Side-chain recognition between a minibinder and a Ferrimonas DUF3718 protein

Target, a DUF3718 domain-containing protein from Ferrimonas: MKALLLGAIMALGCSTMAVAETRSIVAADDSMETRVCVQAATIPMRRFSKALRHNRLDYKIIGKHLRCNNEAVATFAARYNSDDRVANRLARYSNEEVRTKVKITELASLSGTLVISAN

Starting binder, 67 residues: DDEHEFEAQMRYWRIFEQLVKNAEGLTEKDFKKKYYEIKKNAPKDKKTQKYVLKYYKLFLKKLKKLQ

In silico complex, binder last:
Amino acid sequence: MKALLLGAIMALGCSTMAVAETRSIVAADDSMETRVCVQAATIPMRRFSKALRHNRLDYKIIGKHLRCNNEAVATFAARYNSDDRVANRLARYSNEEVRTKVKITELASLSGTLVISAN
Amino acid sequence: DDEHEFEAQMRYWRIFEQLVKNAEGLTEKDFKKKYYEIKKNAPKDKKTQKYVLKYYKLFLKKLKKLQ
Repeated sequence: MKALLLGAIMALGCSTMAVAETRSIVAADDSMETRVCVQAATIPMRRFSKALRHNRLDYKIIGKHLRCNNEAVATFAARYNSDDRVANRLARYSNEEVRTKVKITELASLSGTLVISAN
Repeated sequence: DDEHEFEAQMRYWRIFEQLVKNAEGLTEKDFKKKYYEIKKNAPKDKKTQKYVLKYYKLFLKKLKKLQ
């Protein structure tokens, strides 16, 4: 098994474009609500749940009431977080309209800067 | 109901964060005094009072780490 096939090619190439796109997220303010919105868009479920627990934030009432960029937080997570478990967990606490929107929301391509605000 | 609870959670989380963040040299005794003032002035319903105590305890822990 030679490193020619895997190691050299993996070291070079494809990461520069993906990394640049990932780093274009900006919080609109430093509020706890906006921080939760950023996390809902960007971190995997295990880390998201840990962050909520660390700050003693109630998952149920966050899922039910938090809005991010004028969307329910579950729908917002479905649009931006590649880990679909975050949106699915938050949708458990949302109403039927939001749960339906989560199911039909396609993951957006990040191009340029996404400014995130709780609201 | 749940909307009221969400607002209490976010309000008191932020109030206690700002006390710790903005108060250079704040002692634990001074922080406890602030807690009693906040508790006294907060709405008296059970859920609001739970969030006041919850975030006092959280930010007391954070204050101790800074010292």

The target's site combines nonpolar residues (M32, V36, L57, I61, I62, L66) with polar and charged ones (D30, E33, R35, H54, N55, R56, D58, K64, H65). The binder meets it with helix 1, from D2 to K21, and helix 3, from K54 to K62. None of these binders has been made or assayed, and all structures and effects on binding are computed.

Y55E, in helix 3 of the starting design, gives a large predicted loss. The tyrosine lies against target R56 and hydrogen-bonds to its backbone; with glutamate, the model finds no reliable binding arrangement. An opposite charge probably cannot replace the broad surface of a ring.

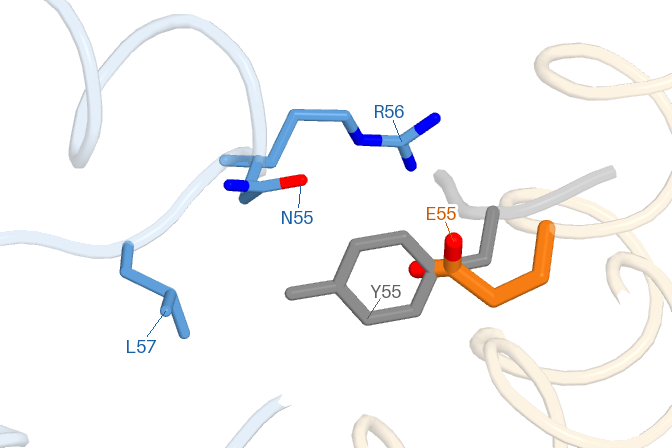
Y55E beside target N55, R56 and L57, with the old side chain gray, the new one orange and target residues blue. Each close-up shows one of several predicted models, with close polar atoms joined by dashes; the text goes by what most predictions agree on, which may be fewer bonds.

The variant carrying E3D and Y51W is predicted to bind far more weakly. Binder D3 still hydrogen-bonds to target H65 but no longer rests against it, and W51 loses the tyrosine's faint contact with target D58 and I61. Binder F6 also leaves target L66. Either substitution could be responsible.

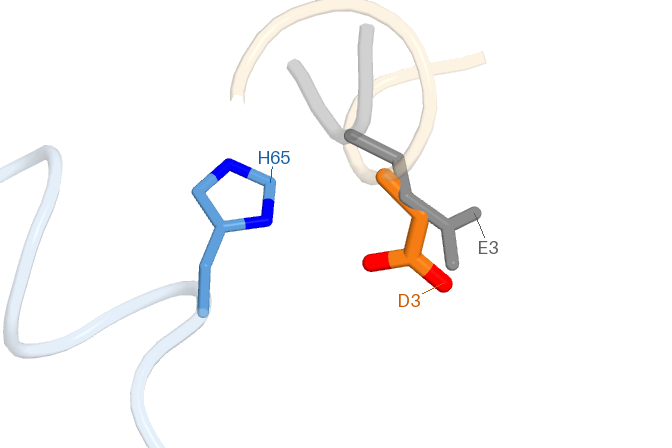
E3D with target H65.

With K62R, computed binding goes up sharply. The lysine in helix 3 hydrogen-bonds to target H54. Arginine keeps that bond, lies against H54, and adds bonds to the H54 backbone and to target N55. Its flat guanidinium group can donate in several directions, which likely suits this cluster of acceptors. This variant becomes the running best.

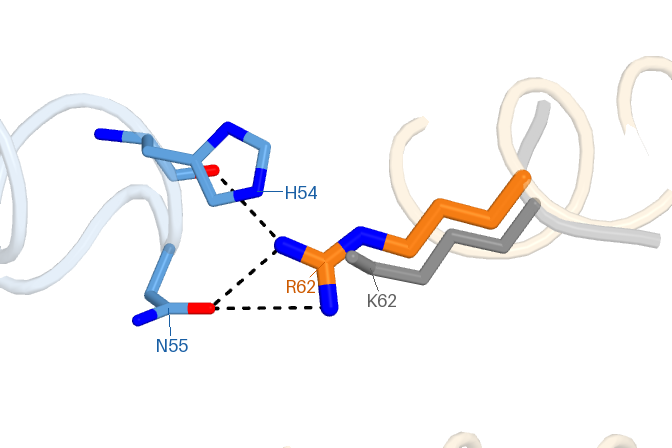
K62R with target H54 and N55.

Together, E17N and Y51R are predicted to diminish binding greatly. Neutral, shorter asparagine gives up the salt bridge from binder E17 to target R35, and R51 finds no lasting partner. Binder Q9 also loses its hold on target D58 and I61. The broken charge pair is a plausible cause, though it is not tested alone.

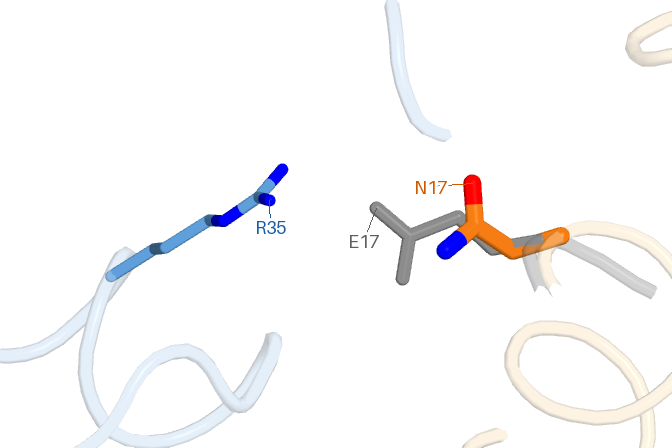
E17N with target R35.

A variant with E3I, E17N, L58A and R62N is much less likely to bind, by the model. Binder I3 touches target H65 without the former backbone hydrogen bond, and N17 again lacks the bridge to target R35. In helix 3, alanine is too short to reach target N55 and R56, while N62 only grazes target H54. Any of these losses may contribute.

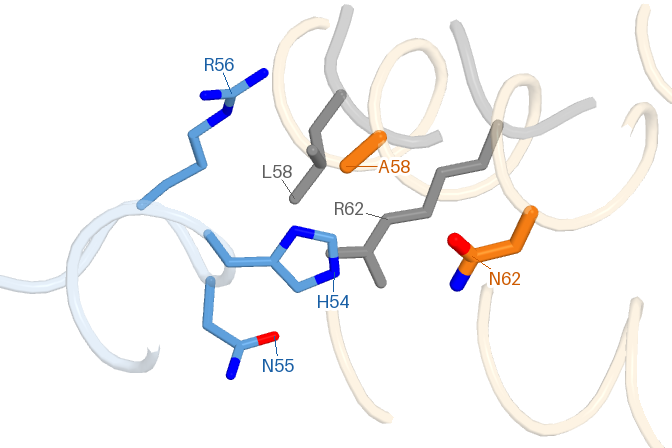
R62N and L58A with target H54, N55 and R56.

Combining E5G and R62E brings a large predicted loss. Glycine leaves little to cover target I61 and may loosen helix 1. Glutamate at binder position 62 has no donor groups to replace the arginine's, and the bonds to target H54 and N55 disappear.

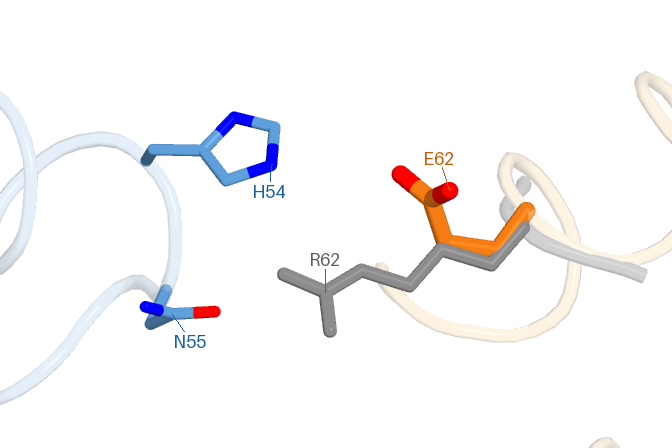
R62E with target H54 and N55.

F6M alone is predicted to bind much more weakly. In helix 1, methionine touches the same target residues as phenylalanine: I61, I62, H65 and L66. Those contacts therefore do not explain the drop, though binder E3 loses its backbone bond to target H65 and binder Q9 leaves target I61. A rigid ring may seat the helix better than a flexible chain.

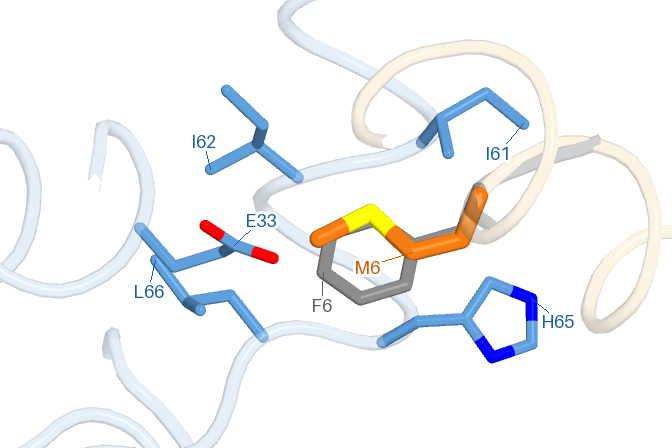
F6M with target I61, I62, H65 and L66.

Computed binding goes down steeply with F6H and K54A, and no dependable complex emerges. Histidine offers a smaller, polar ring to a mostly nonpolar patch. Alanine removes the lysine that lies along target R56 and bonds to its backbone. Both helices are altered, so the effects cannot be separated.

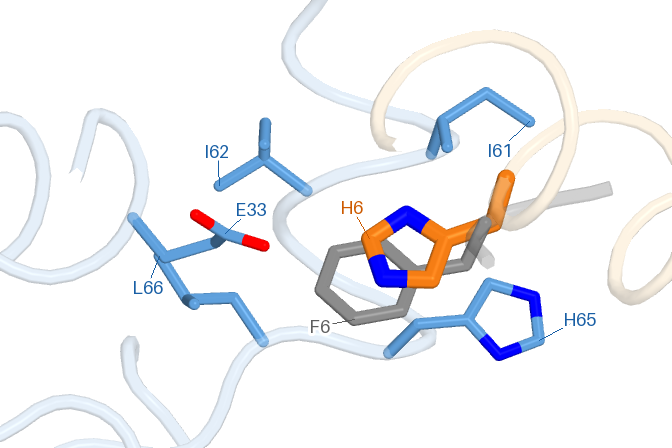
F6H with target I61, I62, H65 and L66.

The set E5N, Q9M, L58A and R62I is predicted to diminish binding severely. Binder M9 spreads across target L57, D58, I61 and I62 but cannot make glutamine's hydrogen bond to the D58 backbone. Binder N5 hardly reaches target I61, A58 loses target N55, and isoleucine abandons the bonds to target H54 and N55. The salt bridges to target R35 and D30 also go. Added nonpolar contact apparently does not compensate.

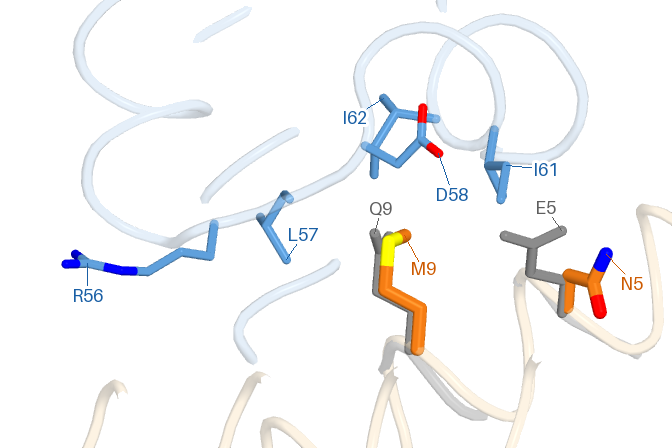
Q9M and E5N with target L57, D58, I61 and I62.

L58K makes the binder far less likely to bind, by the model. Like leucine, lysine lies against target N55 and R56. It gains a hydrogen bond to the target H54 backbone, but binder R62 loses its own bond there, and binder K21 parts from target D30. The lysine may compete with R62 while placing unwelcome positive charge near target R56.

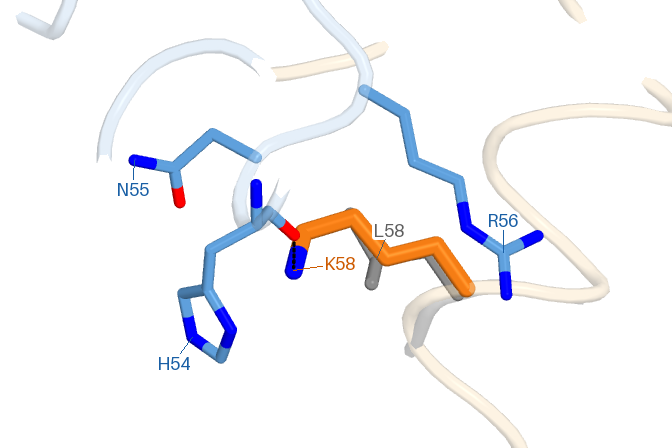
L58K with target H54, N55 and R56.

F6T with K57Q produces a large predicted loss, leaving the binder without a convincing placement. Binder K57 only brushes target R56, whereas binder F6 spans the patch around target I61 and L66. Small, polar threonine is thus the likelier cause.

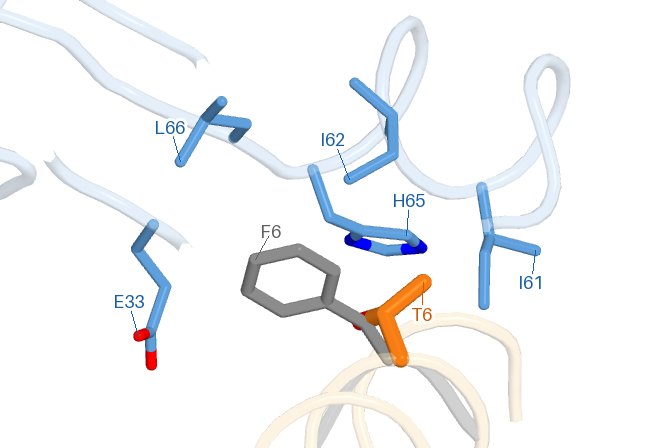
F6T laid onto the earlier design's pose, with target I61, I62, H65 and L66.

E5D leaves computed binding about the same. The shorter side chain withdraws from the like charge of target D58 but gives up most of its contact with target I61. These effects may cancel, or both may be minor. The running best keeps E5.

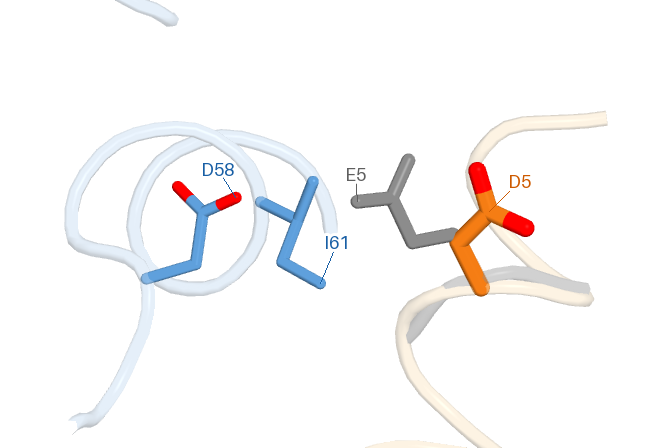
E5D with target D58 and I61.

With E5K, F6V, E17D and K21D, the binder is predicted to bind far more weakly, and the model settles on no trustworthy arrangement. Lysine at binder position 5 could in principle complement target D58. However, valine removes the ring at position 6, D17 has less reach toward target R35, and D21 puts an acid where lysine paired with target D30.

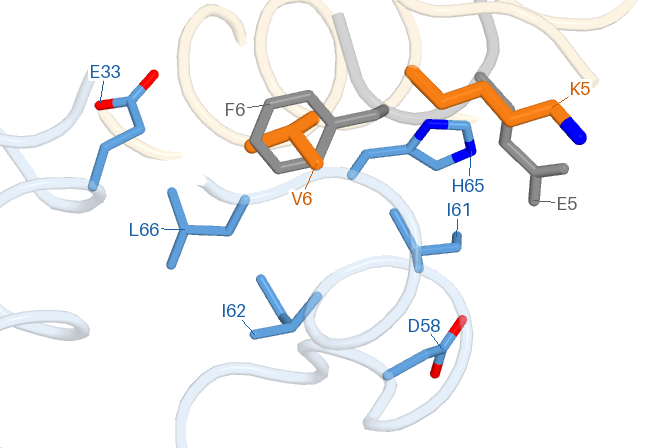
F6V and E5K with target D58, I61, I62, H65 and L66.

W13F and K54R together give a predicted gain. Binder F13 stays against target M32 and N55, though it loses tryptophan's contact with target L57 and its bond to the N55 backbone. Binder R54 preserves the lysine's interactions with target R56 and adds a salt bridge to target D58. That bridge is an attractive explanation, but neither substitution is isolated. Both join K62R in the running best.

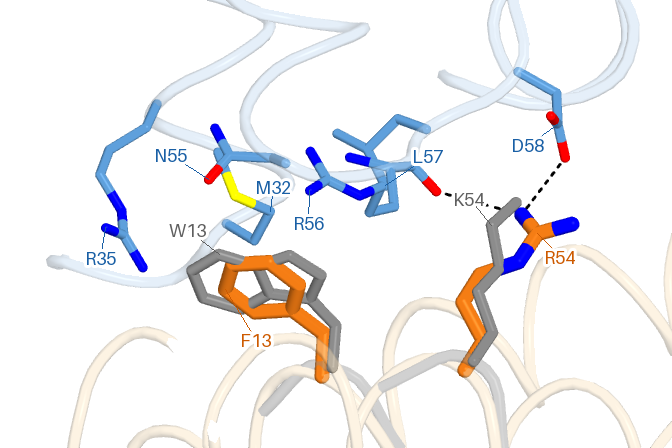
W13F and K54R with target M32, N55, R56, L57 and D58.

The combination D2S, M10F, K29E and Y55F is predicted to boost binding. Binder F10 retains methionine's contacts with target M32 and E33 and extends to target L57 and I62, plausibly filling the nonpolar surface better. Binder F55 loses the bond to the target R56 backbone but rests on both R56 and L57, suggesting that the ring matters more than the hydroxyl. Binder S2 hydrogen-bonds to target K64 and H65, giving up a salt bridge to K64. Position 29, in helix 2, has no lasting target contact before or after. All four enter the running best, with their individual shares unknown.

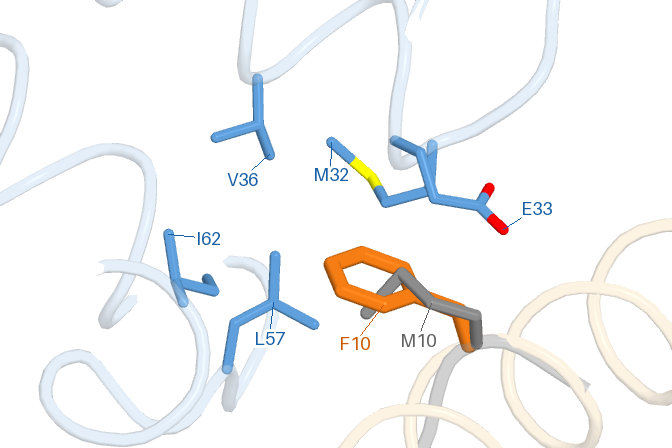
M10F with target M32, E33, V36, L57 and I62.

For F10H, E17L, K21R and R62Q, computed binding goes down a long way, with no credible complex. Histidine brings polarity toward target M32, L57 and I62, leucine cannot pair with target R35, and glutamine has fewer donors for target H54 and N55. K21R keeps its charge, but its own effect is hidden among the others.

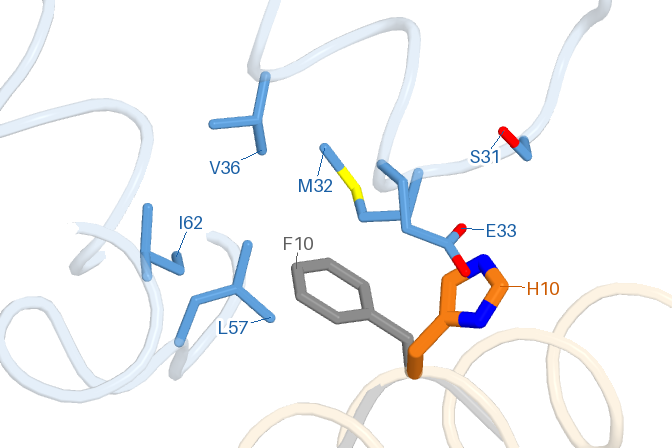
F10H laid onto the earlier design's pose, with target M32, E33, L57 and I62.

S2Q, F6W, Q9L and L58Q together cause a large predicted loss, and the binder's position becomes uncertain. Glutamine lengthens the side chain facing target K64 and H65, and tryptophan may crowd the patch that binder F6 fits. Leucine at position 9 cannot make glutamine's bond to the target D58 backbone, while binder Q58 replaces a nonpolar contact with target N55 and R56. No single cause can be assigned.

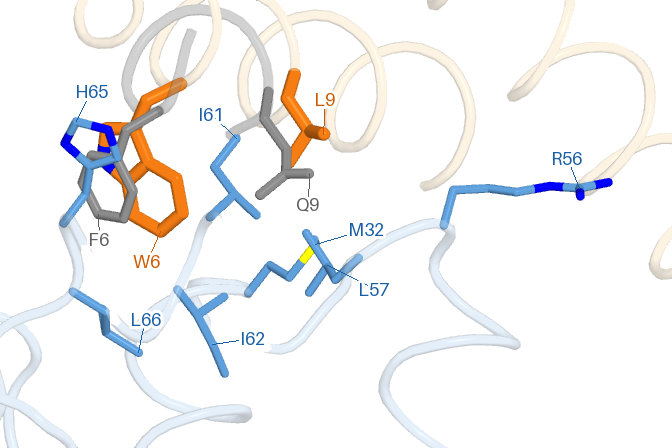
F6W and Q9L with target L57, I61, I62, H65 and L66.

The best design overall carries D2S, M10F, W13F, K29E, K54R, Y55F and K62R. It is predicted to bind far more tightly than the start, with a confidently modelled interface.

Final binder: DSEHEFEAQFRYFRIFEQLVKNAEGLTEEDFKKKYYEIKKNAPKDKKTQKYVLRFYKLFLKRLKKLQ

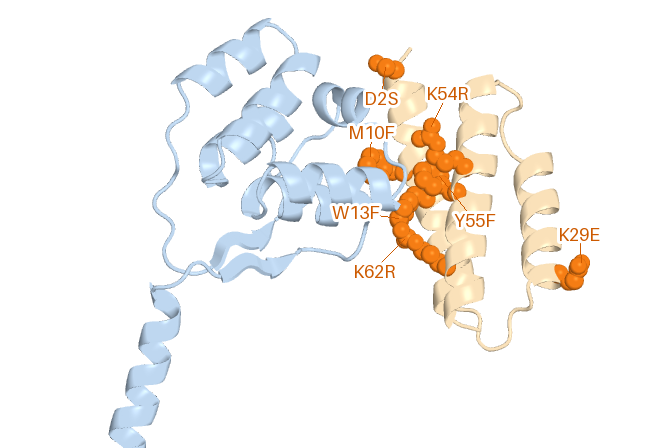
The final complex, with the target pale blue, the binder pale orange and side chains that differ from the start as orange spheres.

Against this target, the predictions favor an aromatic core bordered by hydrogen bonds and charge pairs. Binder position 6 prefers phenylalanine against target I61, I62, H65 and L66. Phenylalanines at binder positions 10, 13 and 55 cover target M32, N55, R56 and L57, although each is supported only in combination. Binder position 58 suits leucine beside target N55 and R56.

At the border, the clearest predicted preference is arginine at binder position 62, bonding to target H54 and N55. The favored design also directs R54 and Q9 toward target D58, E17 toward target R35, K21 toward target D30, and S2 and E3 toward target H65. Binder position 5 tolerates either acid. The predictions most directly discourage methionine at 6, glutamate at 55 and lysine at 58. Every variant that replaces F6, E17, L58 or R62 fares much worse in the model, though usually with other substitutions alongside.